Interviewer: What is the target?

Designer: An Immunity MXAN-0049 protein domain-containing protein from Gammaproteobacteria, possibly just one domain of it. The site spans strands and loops. All structures and outcomes here are computed, and none is measured.

Interviewer: The target sequence is: MYFKLINDIHYESSVNIYEPEGLPVEFDLMSGFMMSADIKTPLVYTTDAAKGDEIRDFWDSSFLLMSKKFLQLVQQAGVDNLQVYPAVIKSLEDGTVWENYFGVNILGLISCAVLSKSSYDEIMPGHYAFDELAIDLSKTQETLLFRLQEHSPTILMHNDIGKHIVDNDPDGELKGWSVDDVIQ

The starting minibinder, 66 residues long, is: SIFERLVKRLQYEAKPYVPMTETEDEFIVIAMKILGVLMRVNGIELTDEELEEAKEIMKEFYRENK

Here is the predicted structure of the unmutated complex.
């Protein structure tokens, strides 16, 4: 059983996280392809937050960023198809540095969308934006975490991962992540 | 802000279509389709003023990336 792993856009933190400057054009944490580019680490993200503000554990926008705690739970659930880049988040307001973050590239695109059972806009011929996604479970090969071939920004996560995170975060302290249903 | 997060995601998802479109008007049609899906999936309603602001941001985005 799979869910979409999504950004919790409704999480009340007012803070924004911005990409590092000066990254090569080919650097893309959302493509699903292994990157071979030589990248200086730690990656330096910036934020409009200040000391004492809450920073999310999961950020999925134009990049994928995880706190150490979130990433550890994902890996402990059995996920082994990640490129991981040490990262810090630096305050534009007061220079505070949050350490123990990682830029994450989920490796693997799987074609498992069932268009006839899905609801979508076709934005160009062969290009889709899904309102409701249906998948064929027989095509997933039980891969725990992967990106959808038909729309690579979409992350599919096996229920075993979500269950492991919830079981090891009973107070809901990990912020910024959510799940969405998939027809399957 | 929710608006800023939504627009940043929109820019990322729309960026591959910049070289695939010949005119700003063609690109904006695509960008607004993507925005519509992002709003529906996230259960977000933007005001008419916010929708117009997002459109203007995406026009500038296209011009900067063409």
């Amino acid at each position: 059983m799979y869910f979409k792993l999504i950004n919790d856009i409704h999480y009340e933190s007012s803070v924004n996280i911005y990409e590092p400057e000066g990254l090569p054009v080919e650097f893309d944490l959302m493509s699903g392809f292994m990157m071979s580019a030589d990248i200086k680490t730690p990656l330096v993200y910036t934020t409009d937050a200040a000391k004492g503000d809450e920073i999310r554990d999961f950020w999925d926008s134009s990049f994928l960023l995880m706190s150490k705690k979130f990433l550890q739970l994902v890996q402990q659930a059995g996920v082994d198809n990640l490129q991981v880049y040490p990262a810090v988040i630096k305050s534009l307001e007061d220079g505070t540095v949050w350490e123990n973050y990682f830029g994450v590239n989920i490796l693997g695109l799987i074609s498992c969308a069932v268009l006839s059972k899905s609801s979508y806009d076709e934005i160009m011929p062969g290009h889709y934006a899904f309102d409701e996604l249906a998948i064929d479970l027989s095509k997933t090969q039980e891969t725990l975490l992967f990106r959808l071939q038909e729309h690579s920004p979409t992350i599919l996560m096996h229920n075993d991962i979500g269950k492991h995170i919830v079981d090891n975060d009973p107070d809901g302290e990990l912020k910024g992540w959510s799940v969405d249903d998939v027809i399957q | 802000s929710i608006f800023e997060r939504l627009v940043k995601r929109l820019q990322y998802e729309a960026k591959p279509y910049v070289p695939m479109t010949e005119t700003e008007d063609e690109f904006i049609v695509i960008a607004m389709k993507i925005l519509g899906v992002l709003m529906r999936v996230n259960g977000i309603e933007l005001t008419d003023e916010e929708l117009e602001e997002a459109k203007e941001i995406m026009k500038e985005f296209y011009r900067e990336n063409k």

The first variant puts proline in place of Ile30. What happens?

Designer: Ile30, in the binder's second helix, rests against the target's Met124. Computed binding holds about level, so the starting design stays. Proline touches both Ile123 and Met124 and seems tolerated, although it often disrupts helices.

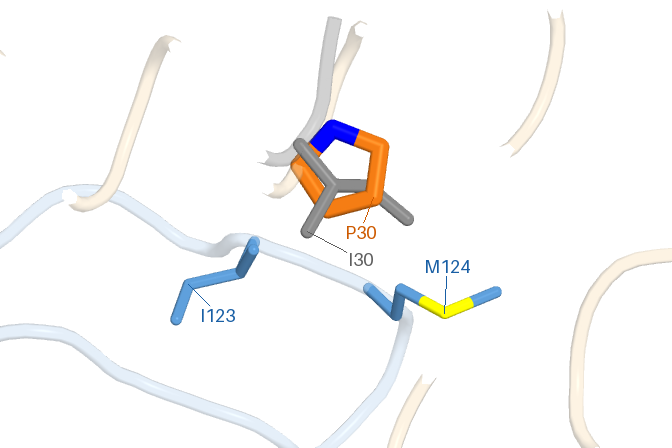
Proline in place of Ile30 near Ile123 and Met124, with the old side chain gray, the new one orange and target residues blue. Only one of the repeated predictions is pictured each time, with dashes for its possible hydrogen bonds; some don't hold up in repeat predictions, and the text doesn't count them.

Interviewer: What about lysine in place of Arg5, isoleucine in place of Glu13 and serine in place of Gly43?

Designer: In the binder's first helix, Arg5 hydrogen-bonds to the backbone of the target's Ile9, Tyr11, Ser13 and Val15, and Glu13 to the target's His151. Gly43, in a loop, grazes the target's His10. Computed binding goes down sharply. No reliable pose emerges, and the substitutions cannot be judged separately.

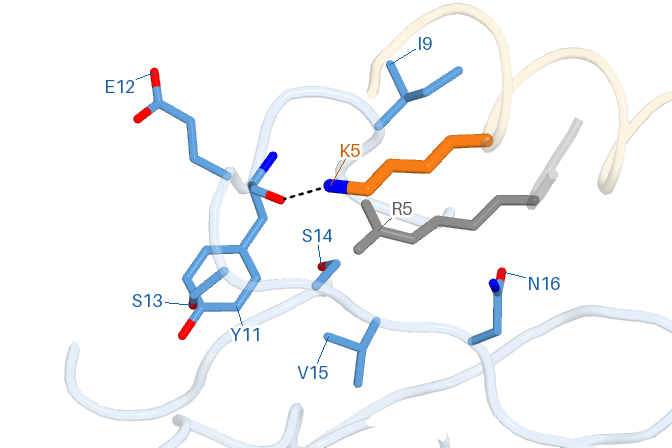
Lysine in place of Arg5, with the target's Ile9 and Tyr11 through Asn16.

Interviewer: And leucine in place of Tyr12, leucine in place of Asn42 and histidine in place of Ile44?

Designer: Tyr12, in the first helix, hydrogen-bonds to the target's Asp28 and lies against Met30, Ser62 and Pro153. Asn42, in the second helix, and Ile44, in the following loop, touch the target's Ile9. Computed binding goes down. The binder shifts, Leu12 keeps Met30 but loses Asp28, and the other two new residues make no lasting contact. Any of these losses could matter.

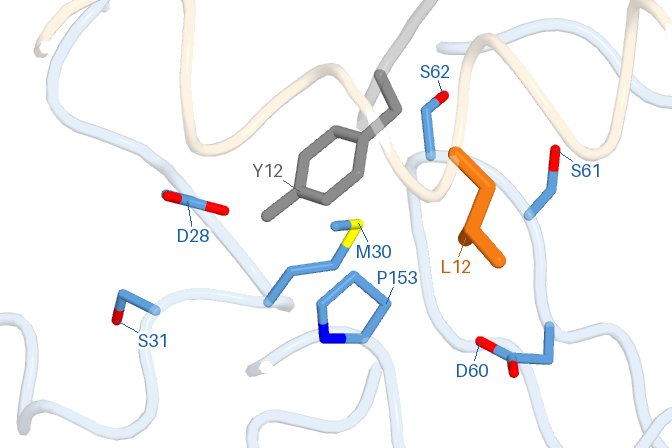
Leucine in place of Tyr12, near the target's Asp28, Met30, Ser62 and Pro153.

Interviewer: Suppose the only substitution is alanine in place of Ile44.

Designer: That shortens a side chain lying against the target's Ile9, and computed binding goes down. Alanine no longer reaches Ile9, and the binder's Leu6 loses it too, suggesting that a small hydrophobic cluster loosens.

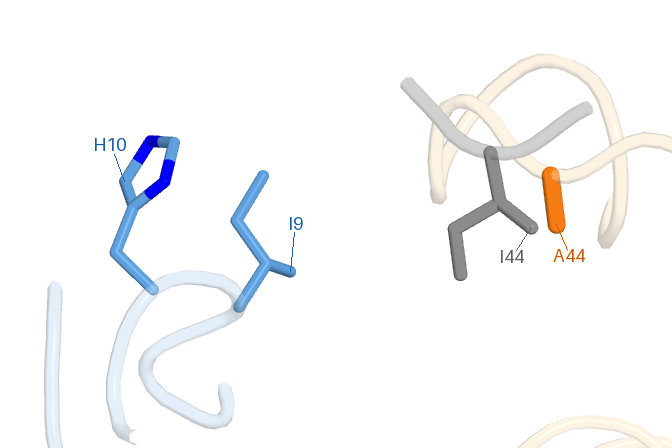
Alanine in place of Ile44, beside the target's Ile9 and His10.

Interviewer: How does glutamine in place of Tyr12 fare?

Designer: Tyrosine offers its hydroxyl to the target's Asp28 and its ring to Met30 and Pro153. With glutamine, computed binding goes down, and the pose is uncertain. Perhaps the site needs ring and hydroxyl together, which neither glutamine nor leucine supplies.

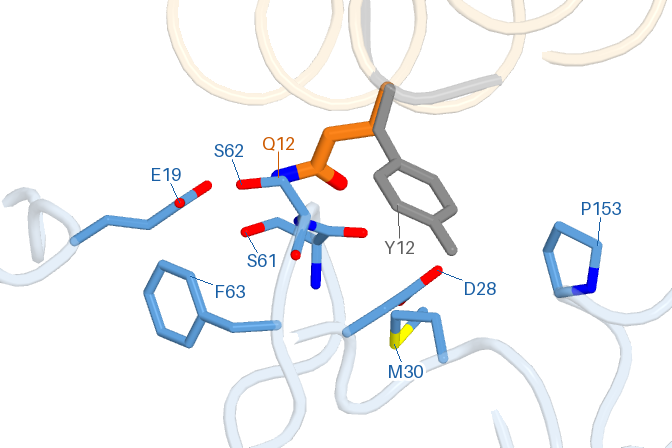
Glutamine in place of Tyr12, overlaid on the earlier pose near the target's Asp28, Met30 and Pro153.

Interviewer: What about leucine in place of Ile34?

Designer: Ile34, in the second helix, meets the target's Ile123. Computed binding is essentially unchanged. Leucine, similarly sized and hydrophobic, makes the same contact. The starting design remains the best design so far.

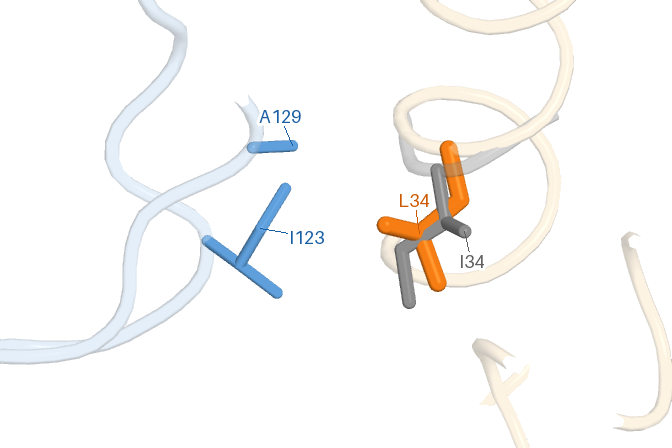
Leucine in place of Ile34, near the target's Ile123 and Ala129.

Interviewer: And tyrosine in place of Val37?

Designer: Val37, on the same helix, touches the target's Asp121, Ala129 and Asp131. Computed binding goes up, making this the best design so far. Tyrosine keeps Ala129 and reaches Phe130 and His151. Its ring probably fills the space better, trading acidic neighbours for aromatic ones.

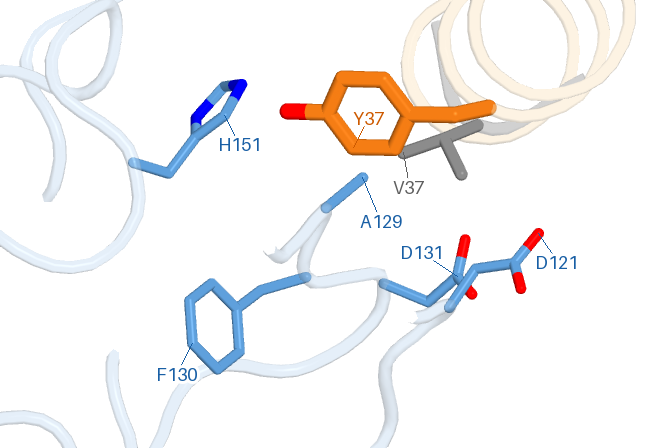
Tyrosine in place of Val37, among the target's Asp121, Ala129, Phe130, Asp131 and His151.

Interviewer: With Tyr37 kept, what does lysine in place of Met20 do?

Designer: Met20, in the first helix, leans on the target's Met124 and His127. Here computed binding goes down. Lysine still touches Met124 and hydrogen-bonds to His127, but the binder's Tyr17 loses its own bond to that histidine and Tyr12 loses some contacts. A charge may suit this largely hydrophobic patch poorly.

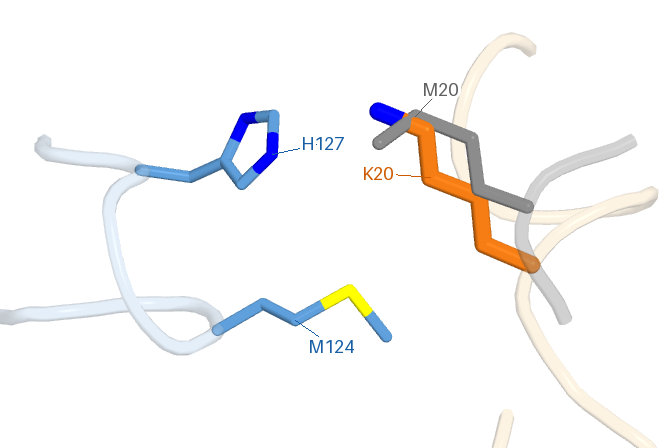
Lysine in place of Met20, beside the target's Met124 and His127.

Interviewer: Take threonine in place of Ile2, alanine in place of Glu4 and tyrosine in place of Glu13.

Designer: All are in the first helix. Ile2 brushes the target's Ile9 and His10, while Glu4 and Glu13 hydrogen-bond to its Asn16 and His151, respectively. Computed binding goes down steeply, with no dependable pose. Glu13 is again involved, though not isolated.

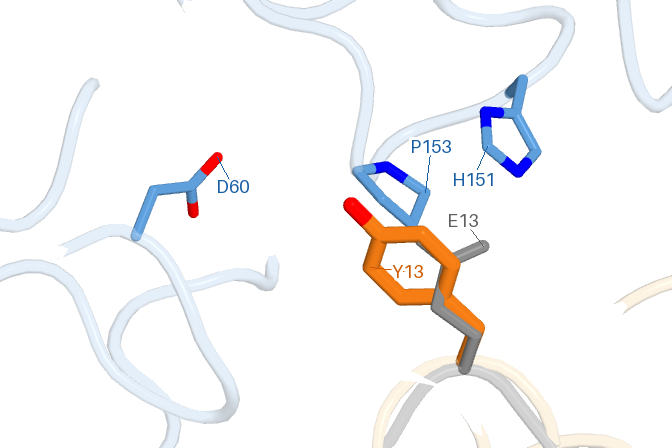
Tyrosine in place of Glu13, near the target's Asp60, His151 and Pro153.

Interviewer: What of valine in place of Tyr17, methionine in place of Ile34 and tyrosine in place of Ile44?

Designer: Tyr17, in the first helix, covers the target's Ile123, Met124 and His127. Ile34 also meets Ile123, and Ile44 meets Ile9. Computed binding goes down by a wide margin. The binder cannot be placed with confidence, so the cause stays open.

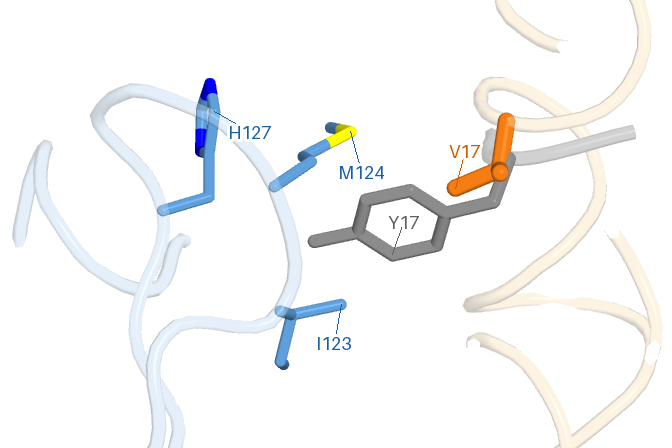
Valine in place of Tyr17, with the target's Ile123, Met124 and His127.

Interviewer: And leucine in place of Arg5, tyrosine in place of Met20 and valine in place of Thr21?

Designer: Arg5 now bonds to the backbone of the target's Ile9 and Ser13, and sits near its Arg56. Met20 touches Met124 and His127, while Thr21, in a loop, has no stable partner. Computed binding goes up, and all three substitutions join the best design so far. Leu5 settles against the target's Trp59, Tyr20 keeps Met124, and Val21 stays clear. Removing repulsion between the arginines may help, but no single substitution can take the credit.

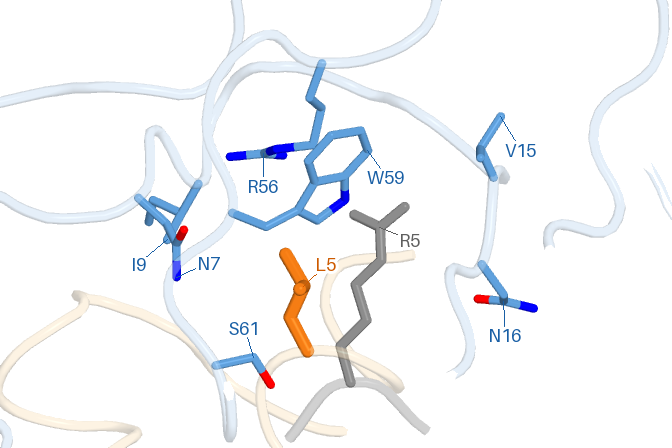
Leucine in place of Arg5, near the target's Asn7, Ile9, Arg56 and Trp59.

Interviewer: From there, what about leucine in place of Pro16?

Designer: Pro16, in the first helix, makes no persistent target contact. With leucine, computed binding goes down. It reaches the target's Met30 and Pro153, while the binder's Arg9 loses a hydrogen bond to the backbone of the target's Ser61. The added bulk may disturb the helix's seating.

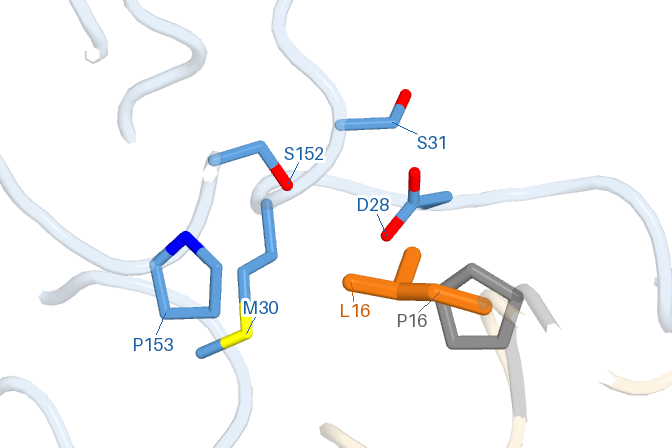
Leucine in place of Pro16, with the old binder overlaid on the new pose near the target's Met30 and Pro153.

Interviewer: And leucine in place of Glu13, alone?

Designer: Glu13 hydrogen-bonds to the target's His151 and touches Pro153. Computed binding goes down heavily. Leucine touches His151 but cannot hydrogen-bond to it, and the binder's Tyr20 loses the target's Met124. The glutamate's bond looks important, consistent with both earlier variants that replace it.

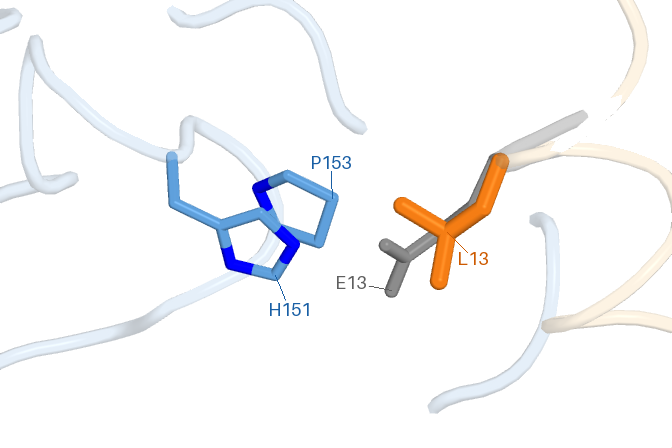
Leucine in place of Glu13, beside the target's His151 and Pro153.

Interviewer: What does threonine in place of Ser1 do?

Designer: Ser1, at the binder's tip, hydrogen-bonds to the target's Val15 and Asn16. Computed binding stays about the same, and serine is retained. Threonine preserves those bonds and adds a contact with Ser14 that apparently matters little.

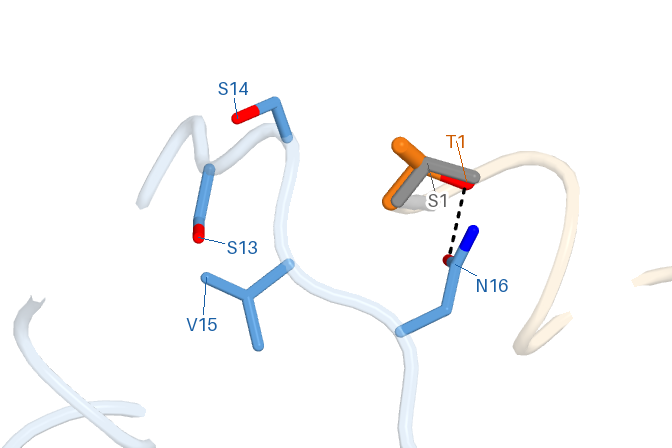
Threonine in place of Ser1, along the target's Ser13 through Asn16.

Interviewer: And phenylalanine in place of Tyr17?

Designer: Tyr17 lies against the target's Ile123, Met124 and His127, hydrogen-bonding to the histidine. Computed binding goes up, so this substitution is kept. Phenylalanine holds all three contacts without that bond, and the binder's Ser1 gains a backbone bond to the target's Ser13. The patch seems to prefer a plain hydrophobic ring.

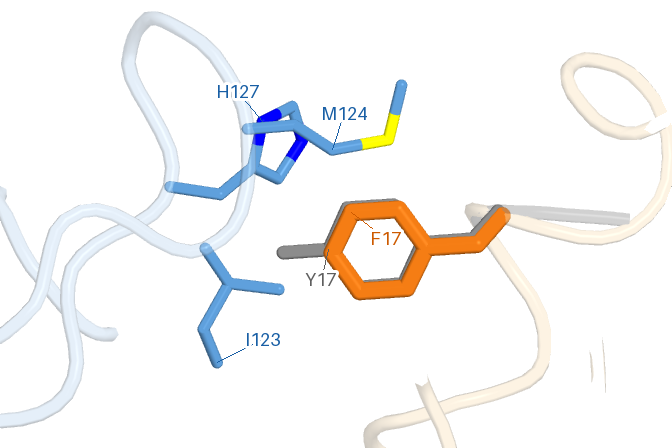
Phenylalanine in place of Tyr17, against the target's Ile123, Met124 and His127.

Interviewer: Which design is best overall?

Designer: That one, carrying Leu5, Phe17, Tyr20, Val21 and Tyr37. Its modelled interface is confident, and its computed binding is far above the starting design's.

Its sequence is: SIFELLVKRLQYEAKPFVPYVETEDEFIVIAMKILGYLMRVNGIELTDEELEEAKEIMKEFYRENK

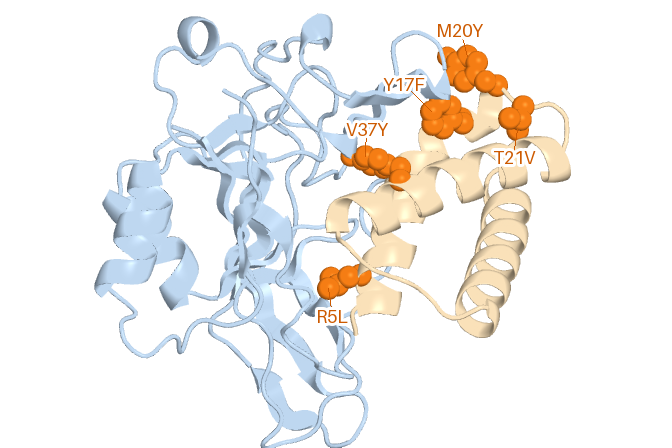
The final complex, with the target pale blue, the binder pale orange and side chains that differ from the start as orange spheres.

Interviewer: So what does this target want from a binder?

Designer: The predictions favor aromatic rings at binder positions 17 and 37, facing the target's Ile123–Met124–His127 patch and its Phe130 and His151, respectively. They favor keeping Glu13 for the target's His151, Tyr12 for its Asp28 and Met30, and Ile44 for its Ile9. The binder's Arg9 and Arg40 form salt bridges to the target's Asp60 and Asp131, though neither is varied. Leu5 and Tyr20 are supported only as a group with Val21. The predictions argue against lysine at position 20, leucine at 16, alanine at 44 and, above all, replacing Glu13 with a hydrophobic side chain.